Engineer: The target is the protein component of bacterial ribonuclease P: MPLPATNRLPLRKERDRLTREGKPFHTHHLTLVMAPTTSSIPRFSILLSKKTAKLAVDRNRIKRVTSAILAELLPSLPPADYLIIPKRSVLDTPHSDLLSDLASLLPKLK

The starting nanobody, numbered sequentially along its chain, is: QVQLVESGGGLVQAGGSLRLSCAASGFTFGIFEMGWYRQAPGKEREFVAAIEVFSGSTYYADSVKGRFTISRDNAKNTVYLQMNSLKPEDTAVYYCAVDRGTGGSGYDDYDYWGQGTQVTVSS

The two are predicted to dock like this:
Amino acid sequence: MPLPATNRLPLRKERDRLTREGKPFHTHHLTLVMAPTTSSIPRFSILLSKKTAKLAVDRNRIKRVTSAILAELLPSLPPADYLIIPKRSVLDTPHSDLLSDLASLLPKLK
Amino acid sequence: QVQLVESGGGLVQAGGSLRLSCAASGFTFGIFEMGWYRQAPGKEREFVAAIEVFSGSTYYADSVKGRFTISRDNAKNTVYLQMNSLKPEDTAVYYCAVDRGTGGSGYDDYDYWGQGTQVTVSS
Repeated sequence: MPLPATNRLPLRKERDRLTREGKPFHTHHLTLVMAPTTSSIPRFSILLSKKTAKLAVDRNRIKRVTSAILAELLPSLPPADYLIIPKRSVLDTPHSDLLSDLASLLPKLK
Repeated sequence: QVQLVESGGGLVQAGGSLRLSCAASGFTFGIFEMGWYRQAPGKEREFVAAIEVFSGSTYYADSVKGRFTISRDNAKNTVYLQMNSLKPEDTAVYYCAVDRGTGGSGYDDYDYWGQGTQVTVSS
């Protein structure tokens, strides 16, 4: 399921603040950068380089899968701005493992 | 404004080594990726190496894998390119580049380029 538009982080406008205020957290399959927000809900953007996956179809699939696991965890995410940087390994990892991988960060995101 | 200042270029014998540096200064905005490109006379600019700032992941052109290493200072404003086992075909102007992540959907769109530093490898 795609994430609601209200949970989308406008990266072009917010990238400079994310660099100053963001704190990175690493899992096996992704990096999550968390920054404070004035929003009452979590907002996020997915940053994906062509160097991570050469084919556009692969990049689109990584983005779709990553959005799906974020949507499942959305009720558990504190209000903040999130930048998600998935690795290529997302293409080869079962959904339940990706969900557990991202969920492993939840205790650290207070 | 962002300024990208390359240094470390020069003349070296084949088989030798050089270390390029790129210092990014004046930035008040996010840098998502820093990289090196090169251009030999009469040829198009080609990718050499890149490092993602947040994740630390590195990427290399096939022609330089195993010989070149990209790294970044923990202070996050300087990137290095260690060039070992240099060959005459590595002769080029080397440019530092910064990607602010404007591509959003997986496209790299380098926003800023340095003026370049000359590397000349003699046989």

Analyst: All structures and binding changes here are computed predictions, not measurements.

Engineer: The binder's Glu52, in CDR2, hydrogen-bonds to the target's Thr52. If I introduce Glu52 to Lys, does binding go down?

Analyst: Yes, predicted binding drops, and no reliable pose emerges. Lysine probably loses that bond and brings positive charge near the target's Lys51. Glu52 stays.

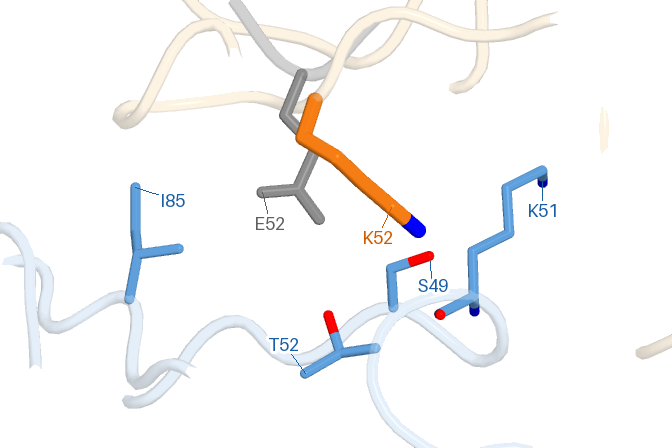
Glu52 to Lys, overlaid on the earlier pose near target Lys51 and Thr52, with the old side chain gray, the new orange and target residues blue. Each close-up shows one of several predicted models, with close polar atoms joined by dashes; a bond that most other predictions lack is treated as absent in the text.

Engineer: Phe29, in CDR1, rests against the target's Asp16. Does Phe29 to Tyr reduce affinity?

Analyst: No, predicted affinity increases, making this the working design. Tyrosine contacts target Asp16, Thr19 and Arg20, and the binder's Gly30 and Phe32 now reach Thr19 too. A hydroxyl-tipped ring plausibly suits this polar stretch of helix.

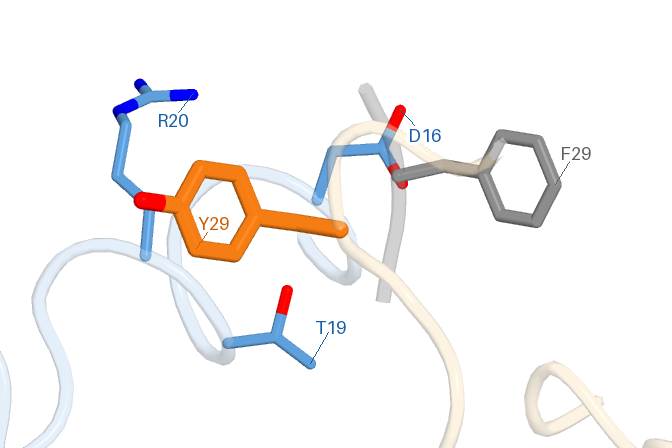
Phe29 to Tyr, with target Asp16, Thr19 and Arg20.

Engineer: Arg100, in CDR3, forms a salt bridge with target Asp16 and lies against the like-charged Arg15, with a backbone hydrogen bond to it. Could Arg100 to Tyr cost some grip?

Analyst: Yes, the modelled grip loosens sharply, leaving the pose uncertain. The salt bridge apparently outweighs any repulsion from Arg15.

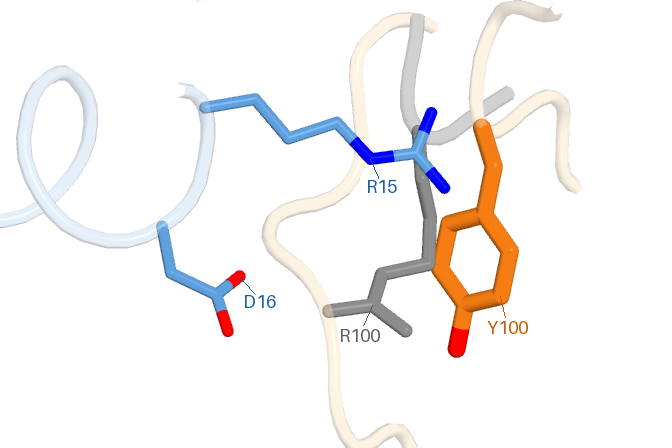
Arg100 to Tyr, with target Arg15 and Asp16.

Engineer: The backbone of Gly30, in CDR1, hydrogen-bonds to target Thr19. What's the binding outcome of Gly30 to Pro?

Analyst: A large predicted reduction, with no dependable pose. Proline restricts the backbone and lacks an amide hydrogen, either of which could disrupt this close approach.

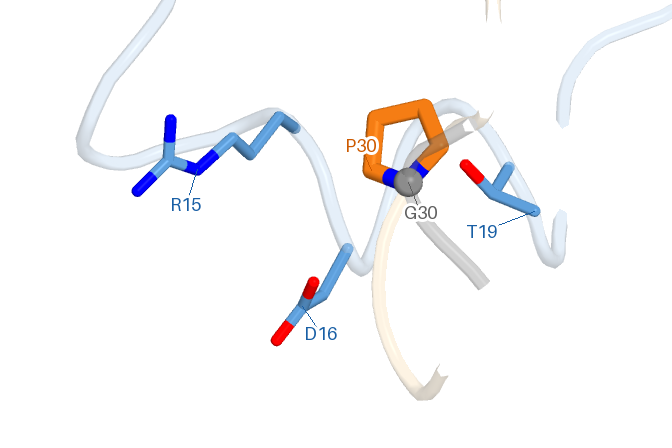
Gly30 to Pro, with target Arg15, Asp16 and Thr19.

Engineer: Phe32, in CDR1, nestles among target Leu11, Arg15, Thr19, Leu47 and Leu83, while Tyr110, in CDR3, touches Lys51. If I introduce Phe32 to Asn and Tyr110 to Phe, does binding go down?

Analyst: Yes, predicted binding drops steeply, and the placement becomes unreliable. Small, polar asparagine seems a poor fit among leucines, though this variant cannot separate the two substitutions.

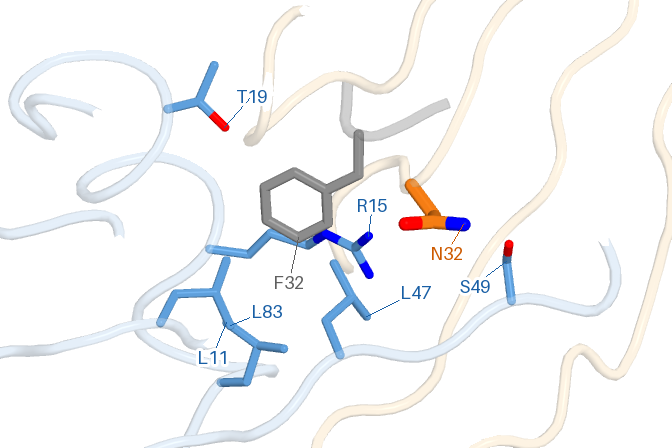
Phe32 to Asn, with target Leu11, Arg15, Thr19, Leu47 and Leu83.

Engineer: In CDR3, Gly101 grazes target Arg15 and Leu47, and Gly103 grazes Leu11 and Leu47. Does Gly101 to Leu with Gly103 to Ser reduce affinity?

Analyst: No, predicted affinity rises, and both enter the working design. Leu101 sits against target Leu11 and Leu47 and makes a backbone hydrogen bond to Arg12, which Ser103 only brushes. Added hydrophobic packing is a plausible reason, but neither substitution is isolated.

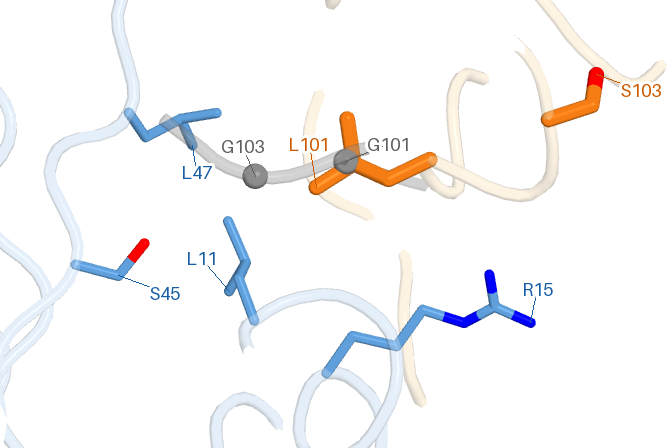
Gly101 to Leu and Gly103 to Ser, with target Leu11, Arg15 and Leu47.

Engineer: Arg100 still pairs with target Asp16 and bonds to Arg15. Could Arg100 to Phe cost some grip?

Analyst: Yes, the computed grip is far looser, with no settled pose. Like tyrosine, phenylalanine offers no charge to complement Asp16.

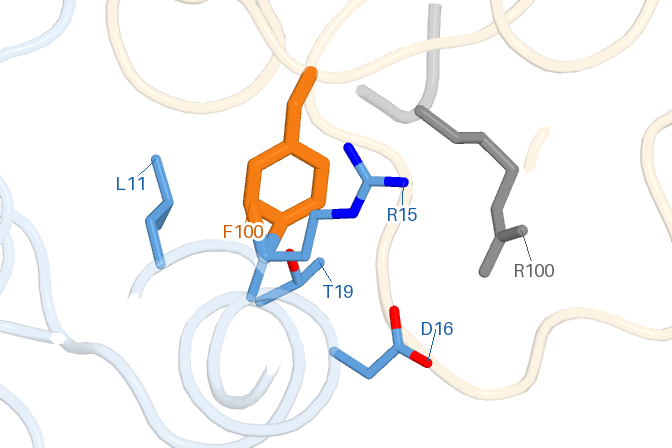
Arg100 to Phe, with target Arg15 and Asp16.

Engineer: Gly30 has its backbone bond to target Thr19, which neighboring Ile31 just skims. What's the outcome of Gly30 to Glu plus Ile31 to Phe?

Analyst: A large reduction in predicted binding. Glu30 leans on Thr19 without the backbone bond, and Phe31 finds no lasting contact. Despite new contacts elsewhere, Tyr29 loses target Thr19 and Arg20, and Phe32 loses Leu11. Either substitution might be displacing CDR1.

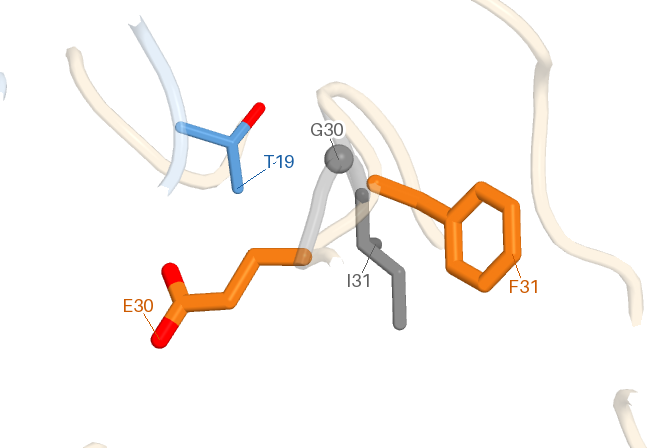
Gly30 to Glu and Ile31 to Phe near target Thr19, with the old binder overlaid on the new pose.

Engineer: So if I introduce Gly30 to Arg alone, at that same Thr19 contact, does binding go down?

Analyst: Yes, predicted binding falls heavily, and no trustworthy pose remains. There may be too little room for a side chain against the target's helix.

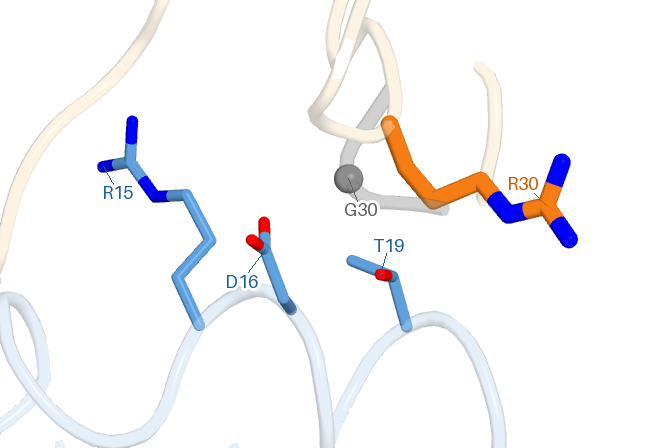
Gly30 to Arg, with target Arg15, Asp16 and Thr19.

Engineer: Tyr59, in CDR2, lies against target Lys51 and hydrogen-bonds to Thr52. Does Tyr59 to Glu reduce affinity?

Analyst: Yes, predicted affinity decreases greatly, and the pose is unresolved. An acid near lysine looks attractive, but the ring's broad packing surface probably matters more.

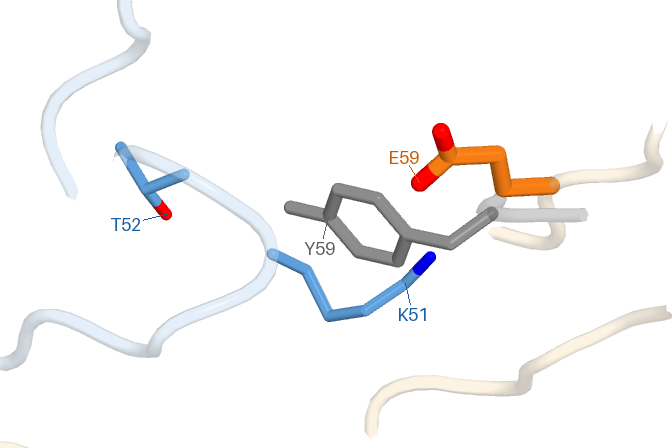
Tyr59 to Glu, with target Lys51 and Thr52.

Engineer: Phe54, in CDR2, covers target Thr19, Val33, Leu83 and Ile85, and Gly104, in CDR3, makes a backbone hydrogen bond to Arg12. Could Phe54 to Trp with Gly104 to Ser cost some grip?

Analyst: Yes, the modelled grip loosens greatly. Trp54 keeps those contacts and adds target Pro24, but Ser104 loses the backbone bond. Tyr29 also loses target Thr19, and Phe32 loses Leu11 and Arg15. The larger ring, the altered loop or both could be responsible.

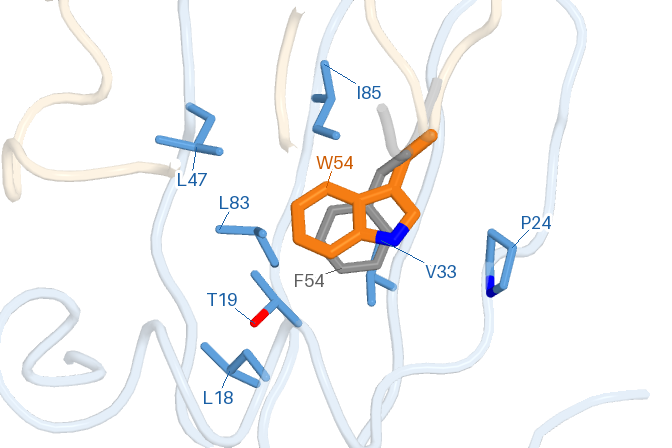
Phe54 to Trp, with target Thr19, Pro24, Val33, Leu83 and Ile85.

Engineer: What's the outcome of a smaller change at Gly30's backbone contact with target Thr19, Gly30 to Ser?

Analyst: A large predicted loss. Serine hydrogen-bonds to target Asp16 instead, while Tyr29 loses Asp16 and Phe32 loses Leu11 and Thr19. Even a small side chain seems to unseat the loop, suggesting it needs glycine's compactness or flexibility.

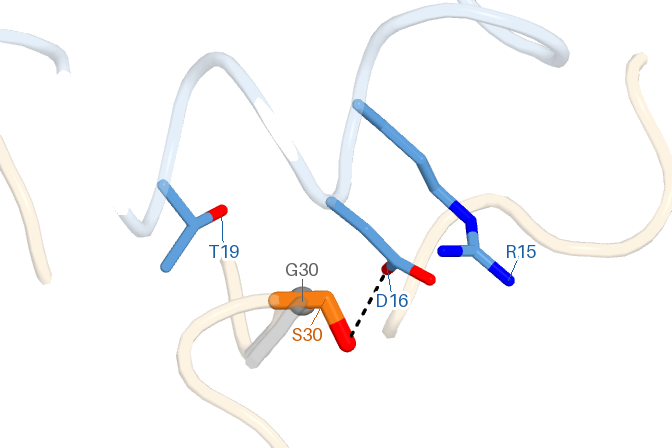
Gly30 to Ser, with target Arg15, Asp16 and Thr19.

Engineer: Ser103 only brushes target Arg12. If I introduce Ser103 to Arg, does binding go down?

Analyst: No, predicted binding holds about steady. Arginine makes the same glancing contact, so this side chain probably contributes little. The working design keeps serine.

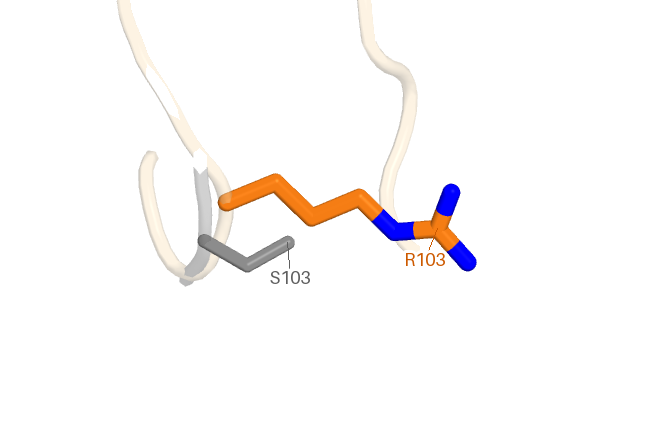
Ser103 to Arg, with no target residue close enough to draw.

Engineer: Glu33 in CDR1 and Asp108 in CDR3 both form salt bridges with target Lys51, and Asp108 also touches Lys50 and hydrogen-bonds to its backbone. Does Glu33 to Asp with Asp108 to Tyr reduce affinity?

Analyst: Yes, predicted affinity decreases sharply, with no convincing pose. Shortening one acid and removing the other likely weakens the pairing with Lys51, though their separate effects are unknown.

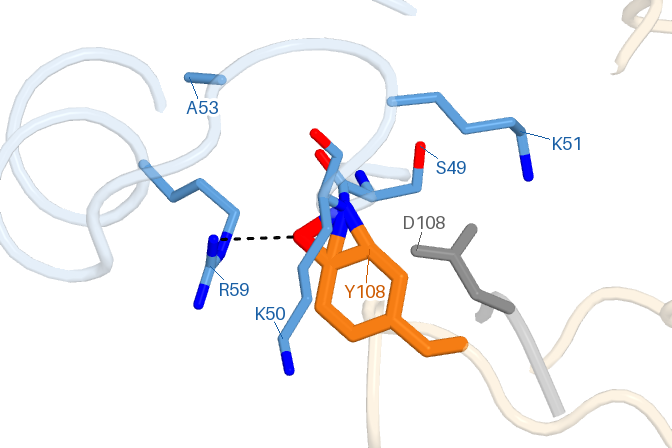
Asp108 to Tyr, with target Ser49, Lys50 and Lys51.

Engineer: Tyr59 still contacts target Lys51 and Thr52. Could Tyr59 to Trp cost some grip?

Analyst: No, the modelled grip tightens, and Trp59 joins the working design. It presses against target Ser49 and Lys51, and hydrogen-bonds to Lys51's backbone in place of Thr52. Taken with the glutamate variant, this suggests a broad aromatic face suits the lysine's long side chain.

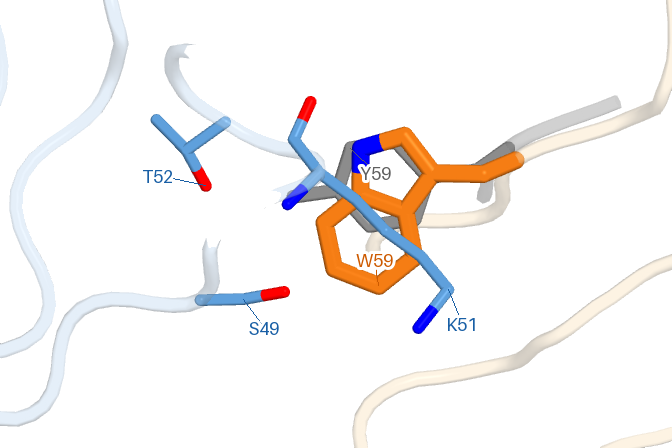
Tyr59 to Trp, with target Ser49, Lys51 and Thr52.

Engineer: Arg100 sits near the target's positive Arg15 while pairing with Asp16. What's the outcome of Arg100 to Glu?

Analyst: A large reduction in predicted binding. The backbone bond to Arg15 survives, but the salt bridge goes. Although some contacts form elsewhere, Phe32 loses target Thr19 and Leu83, and Leu101 loses Leu11. All three replacements point to a need for positive charge facing Asp16.

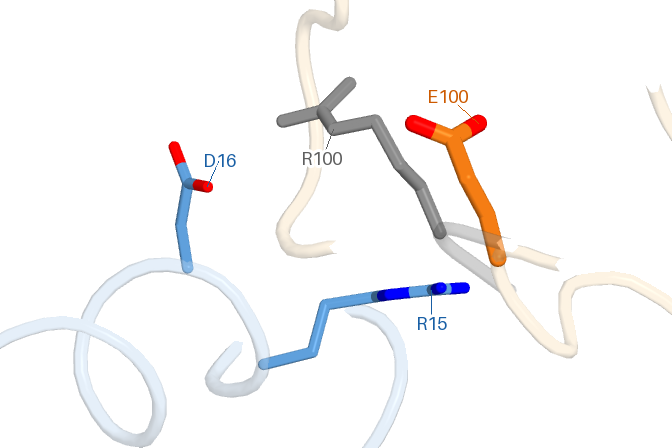
Arg100 to Glu, with target Arg15 and Asp16.

Engineer: Ile31 just skims target Thr19. If I introduce Ile31 to Leu, does binding go down?

Analyst: No, predicted binding is essentially unchanged, despite a couple of added contacts elsewhere. Leucine is similar in size and chemistry and touches Thr19 just as lightly. Ile31 stays.

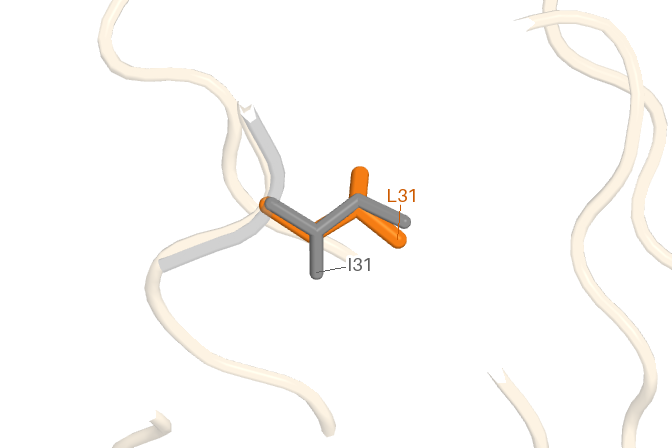
Ile31 to Leu, with no target residue close enough to draw.

Engineer: Ile31 has that light Thr19 contact, and Ser55, in CDR2, grazes target His26, Thr31 and Ile85. Does Ile31 to Lys with Ser55 to Lys reduce affinity?

Analyst: Yes, predicted affinity decreases greatly, and the pose is doubtful. Such faint contacts don't explain the loss. Added positive charge may suit this basic target poorly, but neither lysine can be singled out.

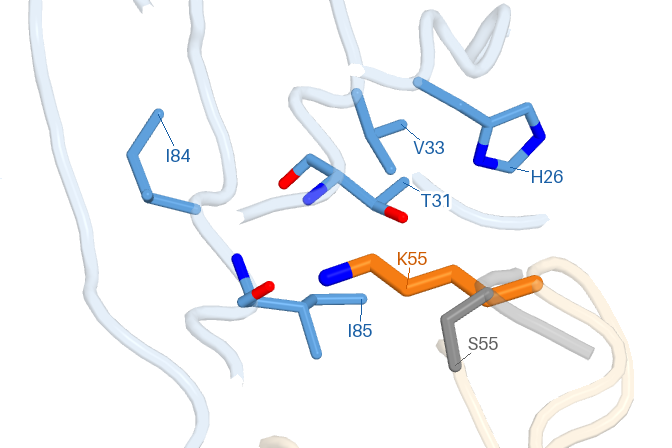
Ser55 to Lys, overlaid on the earlier pose near target His26, Thr31 and Ile85.

Engineer: Which design comes out best overall?

Analyst: The one carrying Phe29 to Tyr, Gly101 to Leu, Gly103 to Ser and Tyr59 to Trp. It is predicted to bind far better than the start, with a confidently modelled interface: QVQLVESGGGLVQAGGSLRLSCAASGFTYGIFEMGWYRQAPGKEREFVAAIEVFSGSTWYADSVKGRFTISRDNAKNTVYLQMNSLKPEDTAVYYCAVDRLTSGSGYDDYDYWGQGTQVTVSS

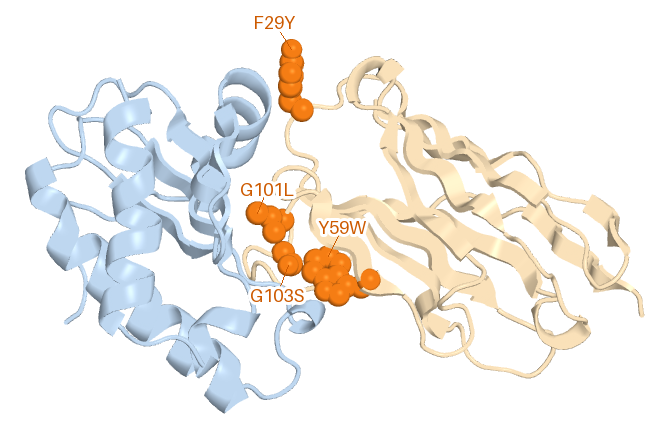
The final complex, with the target pale blue, the binder pale orange and side chains differing from the start as orange spheres.

Engineer: What does this target want from a binder?

Analyst: The predictions favor hydrophobic side chains over its nonpolar patch: Phe32 on target Leu11, Leu47 and Leu83, Phe54 on Val33, Leu83 and Ile85, and Leu101 on Leu11, although the evidence for each comes from paired substitutions. Along the target's helix, they favor Tyr29 against Asp16 and Arg20, glycine at binder position 30 beside Thr19, and Arg100 pairing with Asp16.

Around target Lys51, they favor a large aromatic at binder position 59, with the acids Glu33, Glu52 and Asp108 retained. Binder positions 31 and 103 tolerate leucine and arginine respectively, without predicted gain. The changes to avoid are a side chain at 30, loss of positive charge at 100, lysine at 52, an acid at 59, and any new contact that comes at the expense of Tyr29's and Phe32's packing.